Mutational series of a minibinder against a Gossypium GST C-terminal domain-containing protein

The target was a GST C-terminal domain-containing protein from Gossypium (cotton), and the sequence used may represent one domain of it. The modelled site was a largely helical, hydrophobic surface, bordered by polar residues, loops and the N-terminus of the chain.

Target sequence: MSKLYRGDGEEQQAAVKEWLEMLEVMEEHALIGVKKFFGGDEINMVDIAFSFVAHWLGILEDVLGIEIFKPHKFPRVSSWIQNFKSSPIIKDNLPDANKMSTFLKRGREMMLTSKSN

Starting minibinder, 63 residues with three helices: PSPEERRRSREGLRVVERLRRQIAADPNNPSPEEIRSFVREILQDPDAVDYAFDLFKDLLAAL

Here is the predicted structure of the unmutated complex.
């Protein structure tokens, strides 16, 4: 998150590439044979470890005005995200995405105004 | 960084390291309270996301 959120041009683009490479590995390898969750029919701790993909990636894309995740390129990741976020125990405990986006946009504006051109 | 920012960063690291240890021991059958606690602690703190990303990379490399 820090490189993507705080990084300038080259550092940010390197972070985008790293995110894309990880999404590709998730799509082409980690989710092969996964029907619903990494835990099968139930969420396990591996699903929780991957939860930031489901919640934070979209927030960061919105804050930065960039596109990293293309659902049509990552159908297994997209399906996993939908299953994870719609699970009641996850859904009831996800932070408010709009509040997080607002917080990060405000923080980014403060970073930009504190820098010399 | 501020003392408050450093404290939140250390707490985010502790949560992710606890999750990493539990996955290494046995990732299956977490209690509902464990799920709620980890989700809230990891996802509410943007500083914890960097540590979660590192865990994510390690898990992918092991698959």
């Amino acid at each position: 998150m820090s490189k993507l959120y705080r990084g300038d041009g080259e550092e940010q683009q390197a972070a985008v590439k790293e995110w894309l490479e990880m999404l590709e590995v998730m799509e082409e390898h980690a989710l092969i044979g996964v029907k619903k969750f990494f835990g099968g029919d139930e969420i396990n701790m591996v699903d929780i470890a991957f939860s930031f993909v489901a919640h934070w990636l979209g927030i960061l894309e919105d804050v930065l005005g960039i596109e990293i995740f293309k659902p049509h390129k990552f159908p297994r990741v997209s399906s996993w995200i939908q299953n994870f976020k719609s699970s009641p125990i996850i859904k009831d405990n996800l932070p408010d995405a709009n509040k997080m986006s607002t917080f990060l946009k405000r923080g980014r504006e403060m970073m930009l105004t504190s820098k010399s051109n | 960084p501020s003392p408050e920012e450093r404290r939140r960063s250390r707490e985010g690291l502790r949560v992710v390291e606890r999750l990493r240890r539990q996955i290494a021991a046995d990732p299956n059958n977490p209690s509902p309270e464990e799920i709620r606690s980890f989700v809230r602690e990891i996802l509410q703190d943007p500083d914890a996301v960097d540590y979660a990303f590192d865990l994510f990379k390690d898990l992918l490399a092991a698959l």

Every structure and binding outcome described here was computed rather than measured. Each step introduced one or more mutations into the current lead, meaning the best binder design up to that point, and was judged against it.

1. Carrying L60I, the binder formed a predicted interaction with the target that was far weaker than that of the starting design. Leu60, in binder helix 3, had rested against target Met22, Val25 and Phe50. The variant could not be placed reliably, so its contacts were unknown. Because the two side chains are isomers, shape or helix preference probably mattered more than hydrophobicity.

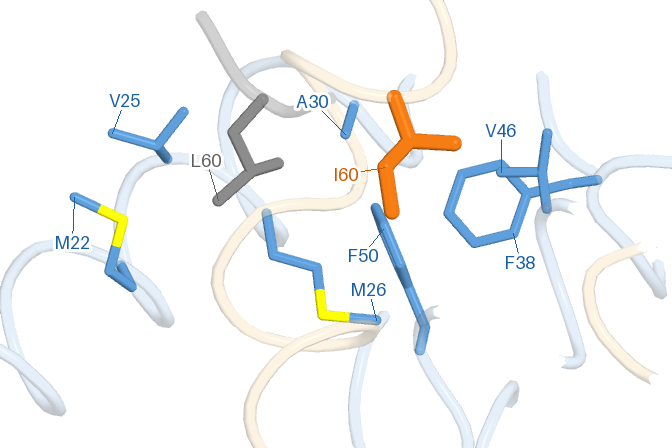
L60I laid onto the starting pose, with the old side chain gray, the new one orange, and target residues including Met22, Val25 and Phe50 blue. Dashes in these pictures mark polar contacts in a single prediction; a bond that most other predictions lack is treated as absent in the text.

2. In silico, L59V greatly lowered affinity for the target, and the starting design remained the current lead. Leu59, also in binder helix 3, had lain against target Phe50, but the variant yielded no dependable binding geometry. Valine is a carbon smaller and may have been too short to cover that ring.

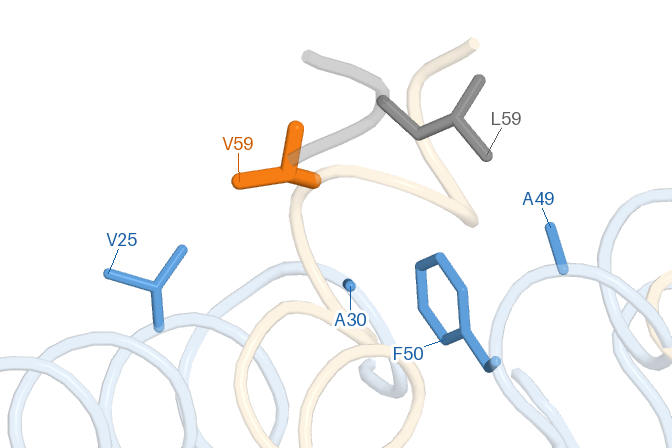
L59V superimposed on the starting pose, with target Val25, Ala30, Ala49 and Phe50.

3. F53W left the modelled hold on the target about as it was, and was not kept. Like the phenylalanine before it, Trp53 in binder helix 3 contacted target Glu18, Trp19, Met22 and Phe52. Elsewhere, binder Gln22 settled against target Met45. The site apparently had room for a larger ring without benefiting from it.

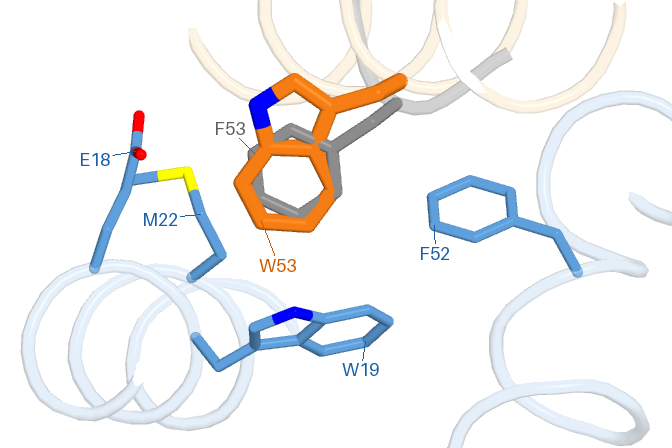
F53W with target Glu18, Trp19, Met22 and Phe52.

4. P27Y, compared with the current lead, was predicted to reduce affinity and was discarded. Pro27, in the loop after binder helix 1, had made a backbone-to-backbone hydrogen bond with target Met45, which Tyr27 only grazed. Binder Asn28 also lost its hydrogen bond to target Asn44, and binder Glu34 its contact with Met45. The rigid proline ring may have held the loop in a shape suited to this bonding.

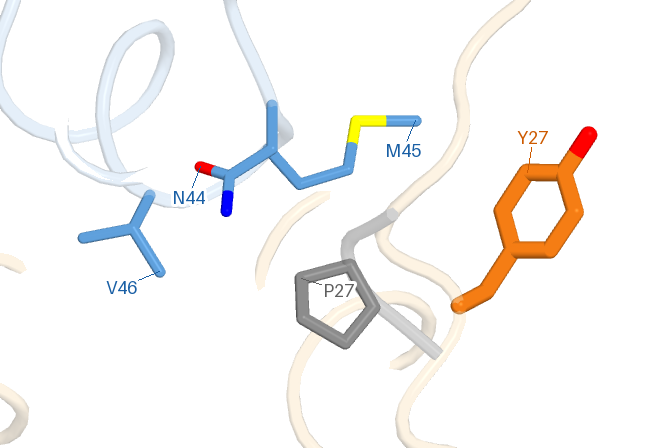
P27Y with target Asn44, Met45 and Val46.

5. With P27H/Q44V/V49M, the computed interaction was weaker than that of the current lead, which was retained. Binder His27 was accompanied by the same losses around target Asn44 and Met45 as Tyr27. Val44 in binder helix 2 preserved contact with target Pro95, while Met49 in helix 3 kept target Met1 and Trp56 but lost Phe52. The recurring loop disruption suggested a role for position 27, although the effects were not separated.

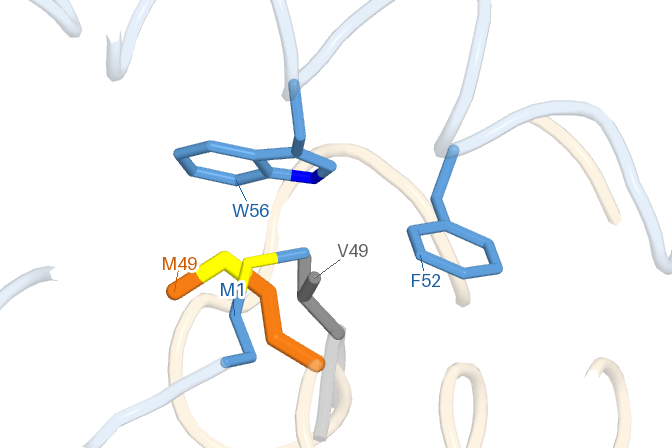
V49M with target Met1, Phe52 and Trp56.

6. In silico, S9E/Q22R/D45R raised affinity, and this variant became the current lead. In binder helix 1, Arg22 lay against target Met45, which glutamine had only brushed, plausibly using its long aliphatic stem. Binder Glu9 (helix 1) and Arg45 (loop) made marginal contact with target Met1 and Trp56, respectively, where their predecessors had no consistent partner. Binder Glu34 and Ile35 lost contact with target Met45 and Ile48, respectively. The gain could not be assigned to any one mutation.

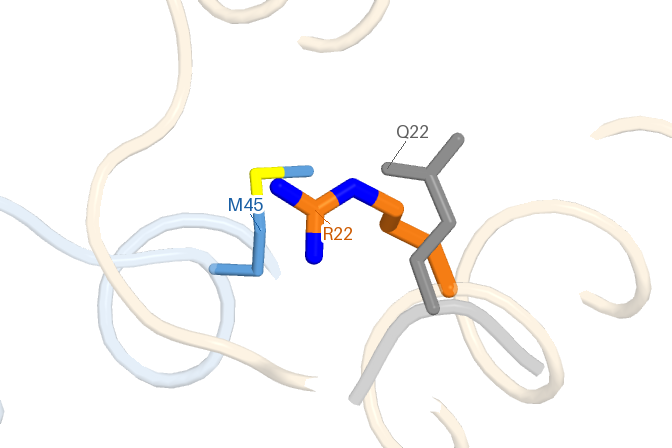
Q22R with target Met45.

7. P30A left the predicted hold essentially unchanged and was not carried forward. Pro30, in the first binder loop, had rested on target Asn44 and Met45, whereas Ala30 scarcely reached Met45. Binder Glu34 regained contact with that methionine, perhaps compensating, and binder Asp50 lost contact with target Met1. This proline appeared more dispensable than Pro27.

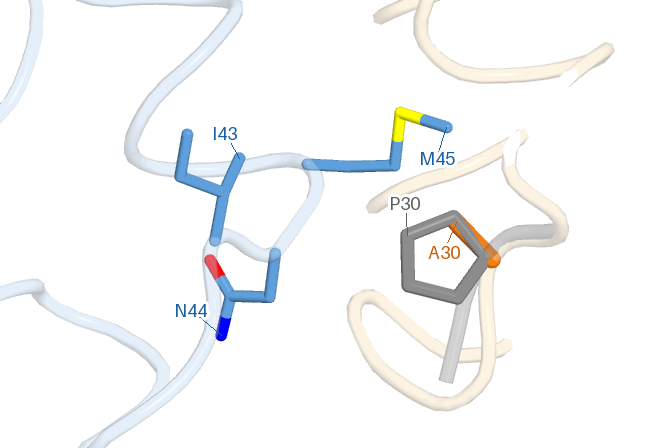
P30A with target Ile43, Asn44 and Met45.

8. R22A/F38W/D50K was predicted to reduce affinity relative to the current lead and was dropped. Binder Ala22 hardly reached target Met45, while Trp38 in helix 2 kept that contact and added target Ile48. In binder helix 3, Asp50 had contacted target Met1 and Ser2 and hydrogen-bonded to the Ser2 backbone; Lys50, whose charged amine cannot accept such a bond, only skimmed them. Binder Ile35 regained target Ile48, but binder Leu19, Ile23 and Asn28 lost contacts along target Asn44 to Val46. Either region could have accounted for the decline.

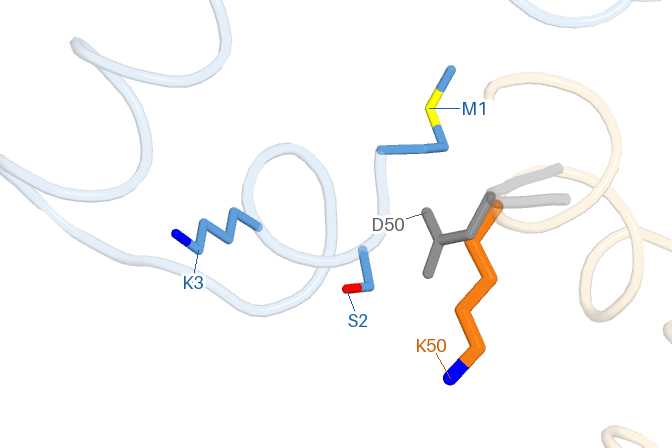
D50K with target Met1, Ser2 and Lys3.

9. Carrying L43Q, the binder formed a weaker modelled interaction than the current lead did. Leu43, in binder helix 2, had nestled among target Ser51, Phe52, His55 and Pro95, with a backbone hydrogen bond to Trp56. Glutamine hydrogen-bonded to target Ser51 and Trp56 and touched Leu94 and Pro95, but gave up Phe52 and His55. Binder Gln44 and Lys57 also lost packing. The polar bonding probably failed to repay the cost of burying an amide, and leucine stayed.

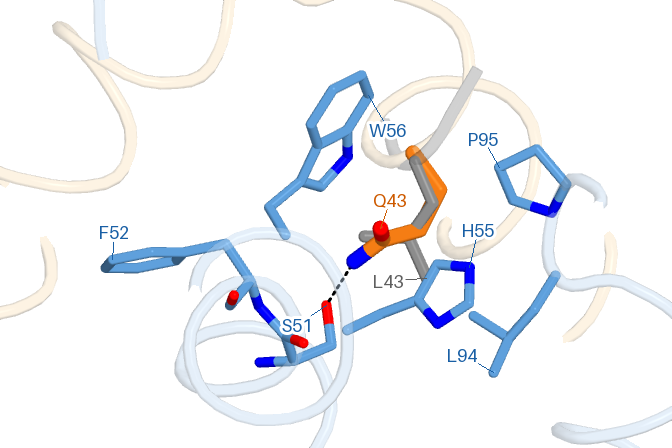
L43Q with target Ser51, Phe52, His55, Trp56, Leu94 and Pro95.

10. In silico, F38M/L43W/F53Y lowered affinity and was not adopted. Binder Met38 contacted target Ile48 in place of Met45. Binder Trp43 gained a hydrogen bond to target Ser51 and contact with Leu94, but lost Phe52 and the bond to Trp56. Binder Tyr53 hydrogen-bonded to target Glu18 and kept the other partners of that position. Among shifts elsewhere, target Phe52 gained binder Val49 but lost Ala52 and Phe56. Disturbed packing around that ring was a possible cause, with no single mutation implicated.

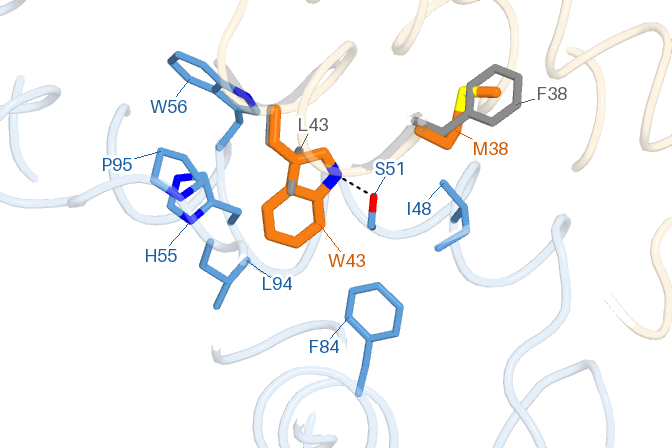
L43W and F38M with target residues including Ile48, Ser51, His55, Leu94 and Pro95.

11. L43V left the computed hold looser than that of the current lead and was set aside. Binder Val43 retained target His55, Pro95 and the backbone hydrogen bond to Trp56, and picked up Leu94, but no longer reached Ser51 or Phe52. The shorter side chain seemed to underfill the pocket, suggesting that hydrophobicity alone was insufficient.

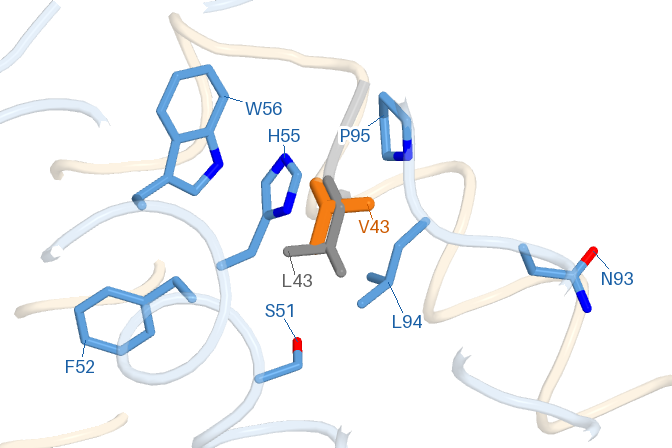
L43V with target residues including Ser51, Phe52, His55, Trp56 and Pro95.

12. R40L, compared with the current lead, was predicted to roughly preserve affinity. Arg40, in binder helix 2, had both leaned on and hydrogen-bonded to target Asn93, whereas leucine offered only the packing. The hydrogen bond appeared to add little, as is common where water competes for polar groups. Arginine was retained.

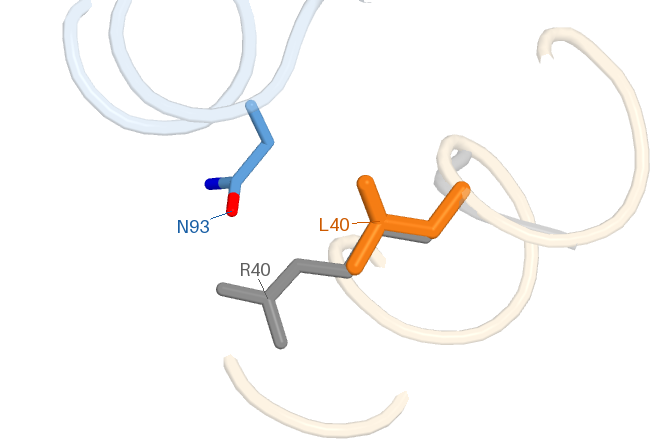
R40L with target Asn93.

13. With D50E, the predicted interaction approximately matched that of the current lead, which stayed in place. The longer binder Glu50 kept the negative charge but lost the packing and backbone hydrogen bond at target Ser2, and only brushed Met1. These contacts with a probably flexible chain end seemed to contribute little.

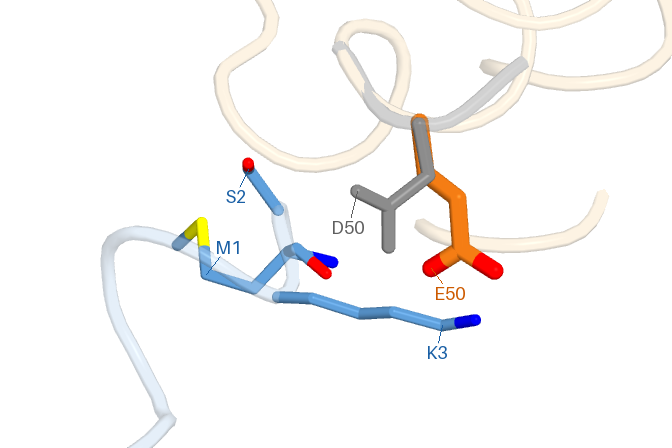
D50E with target Met1, Ser2 and Lys3.

14. In silico, L59I raised affinity and was incorporated into the current lead. Binder Ile59 lay against target Phe50 just as leucine had, so the contacts did not explain the gain. Isoleucine is β-branched like valine, which made branching alone an unlikely cause of the loss in step 2. Its additional carbon may have supplied the necessary reach, in a shape that suited the ring.

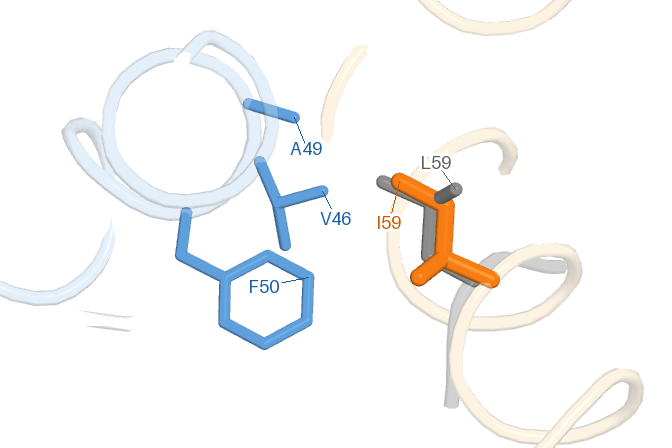
L59I with target Val46, Ala49 and Phe50.

15. F56S left the modelled hold tighter than that of the current lead and was carried forward. Phe56, in binder helix 3, had contacted target Met22, Met26, Phe50, Phe52 and Val53. Serine kept Met22, Phe50 and Phe52 and added a hydrogen bond to the backbone of target Ala49. The gain came although binder Leu43 lost target Phe52 and binder Lys57 lost its salt bridge with target Glu18. A small hydroxyl-bearing residue may have relieved crowding while satisfying a backbone polar group.

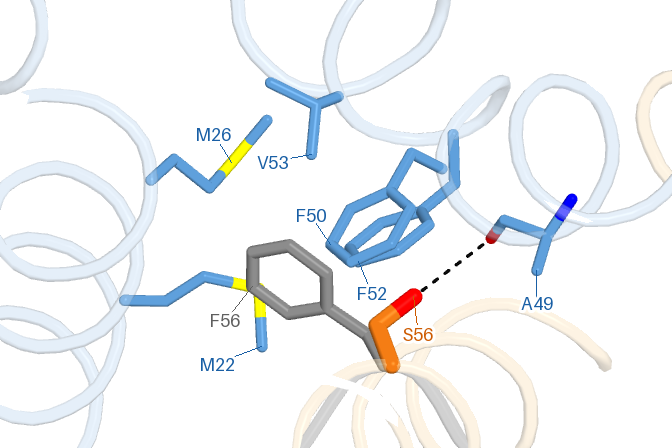
F56S with target Met22, Met26, Ala49, Phe50, Phe52 and Val53.

16. L19H/R40A/F53S was predicted to reduce affinity relative to the current lead and was not kept. His19, in binder helix 1, preserved the leucine's contacts with target Met45, Ile48 and Ala49 and added a hydrogen bond to the Met45 backbone. Binder Ala40 lost target Asn93. Binder Ser53 kept target Phe52 and gained Met1, but surrendered Glu18, Trp19 and Met22. Contacts also shifted along the first binder loop and helix 2. Removal of the aromatic ring was a plausible cause, but was not tested alone.

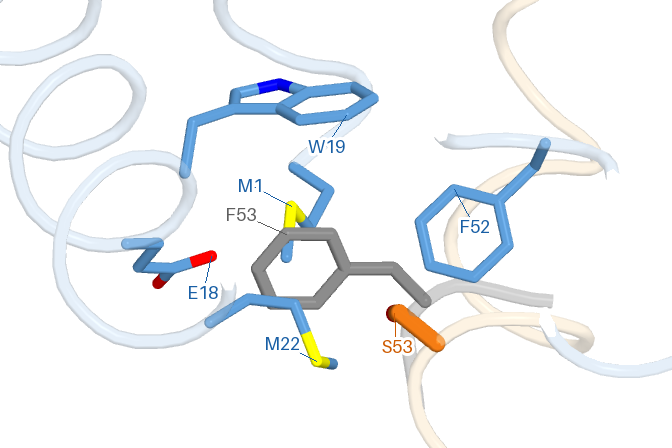
F53S with target Met1, Glu18, Trp19, Met22 and Phe52.

17. Carrying L43W as its only new mutation, the binder formed a weaker predicted interaction than the current lead did, so leucine was kept. Binder Trp43 retained target Ser51, His55 and Pro95, extended to Phe84, Ile90 and Leu94, and hydrogen-bonded to Ser51, but lost the backbone bond to Trp56. Binder Val49 gained target Trp19, while binder Val39 lost target Ile48. Despite its broader contact, the indole may have been too bulky for helix 2 to seat well.

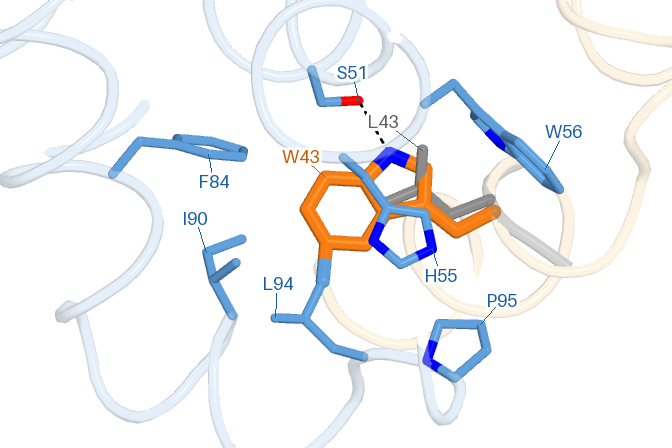
L43W with target residues including Ser51, Trp56, Phe84, Ile90 and Leu94.

18. In silico, D50E, now on the background containing Ser56 and Ile59, did not appreciably alter affinity and was not adopted. Here binder Asp50 had contacted target Ser2 and Lys3, hydrogen-bonding to Ser2 and the Lys3 backbone. Glutamate kept the Lys3 packing and formed a salt bridge with target Arg6, apparently an even exchange of polar interactions.

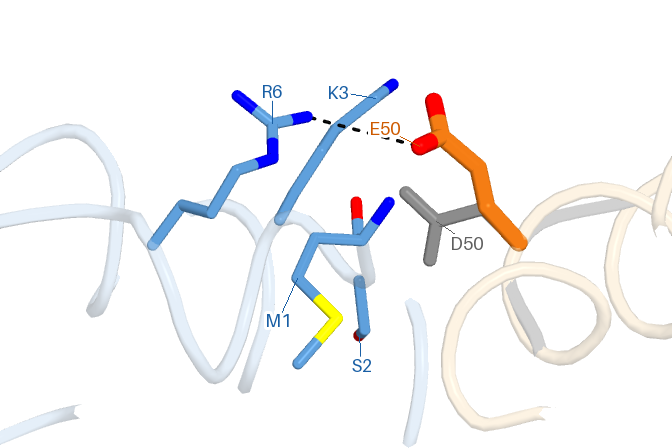
D50E with target Met1, Ser2, Lys3 and Arg6.

The best design overall carried S9E/Q22R/D45R/F56S/L59I, accumulated in steps 6, 14 and 15. Its interface was modelled with confidence, and its predicted binding was far better than that of the starting design.

Final sequence: PSPEERRREREGLRVVERLRRRIAADPNNPSPEEIRSFVREILQRPDAVDYAFDLSKDILAAL

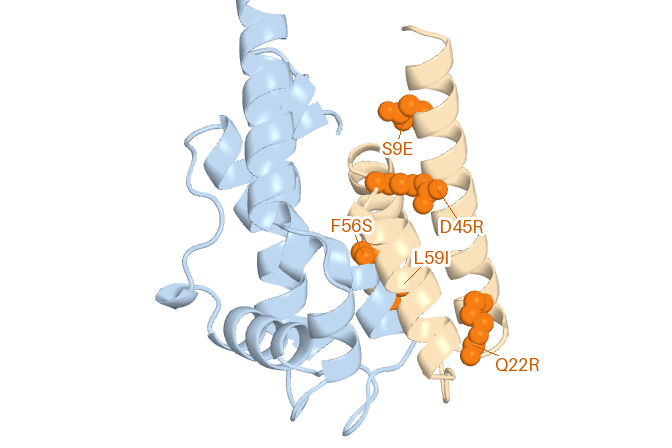
The whole final complex, with the target pale blue, the binder pale orange and the side chains that differ from the start as orange spheres.

Taken together, the predictions favored a binder whose helix 3 covered target Trp19, Met22, Phe50 and Phe52 with closely sized side chains. This meant an aromatic residue at binder position 53 (phenylalanine or tryptophan), a small hydrogen-bonding serine at 56, isoleucine at 59 and leucine at 60. In helix 2, they favored leucine at 43, beside target Ser51, His55 and Pro95. Around target Met45, the favored arrangement retained hydrophobic binder Leu19 and Ile23 and the hydrogen-bonded Pro27–Asn28 loop. Binder Glu9, Arg22 and Arg45 were supported only as a group.

The models tolerated alanine at binder position 30, leucine at 40 and glutamate at 50, without gain. They disfavored tyrosine in place of Pro27 and the polar, smaller or bulkier replacements tried for Leu43, even when these added hydrogen bonds. The substitutions they most strongly advised against were valine at 59 and isoleucine at 60.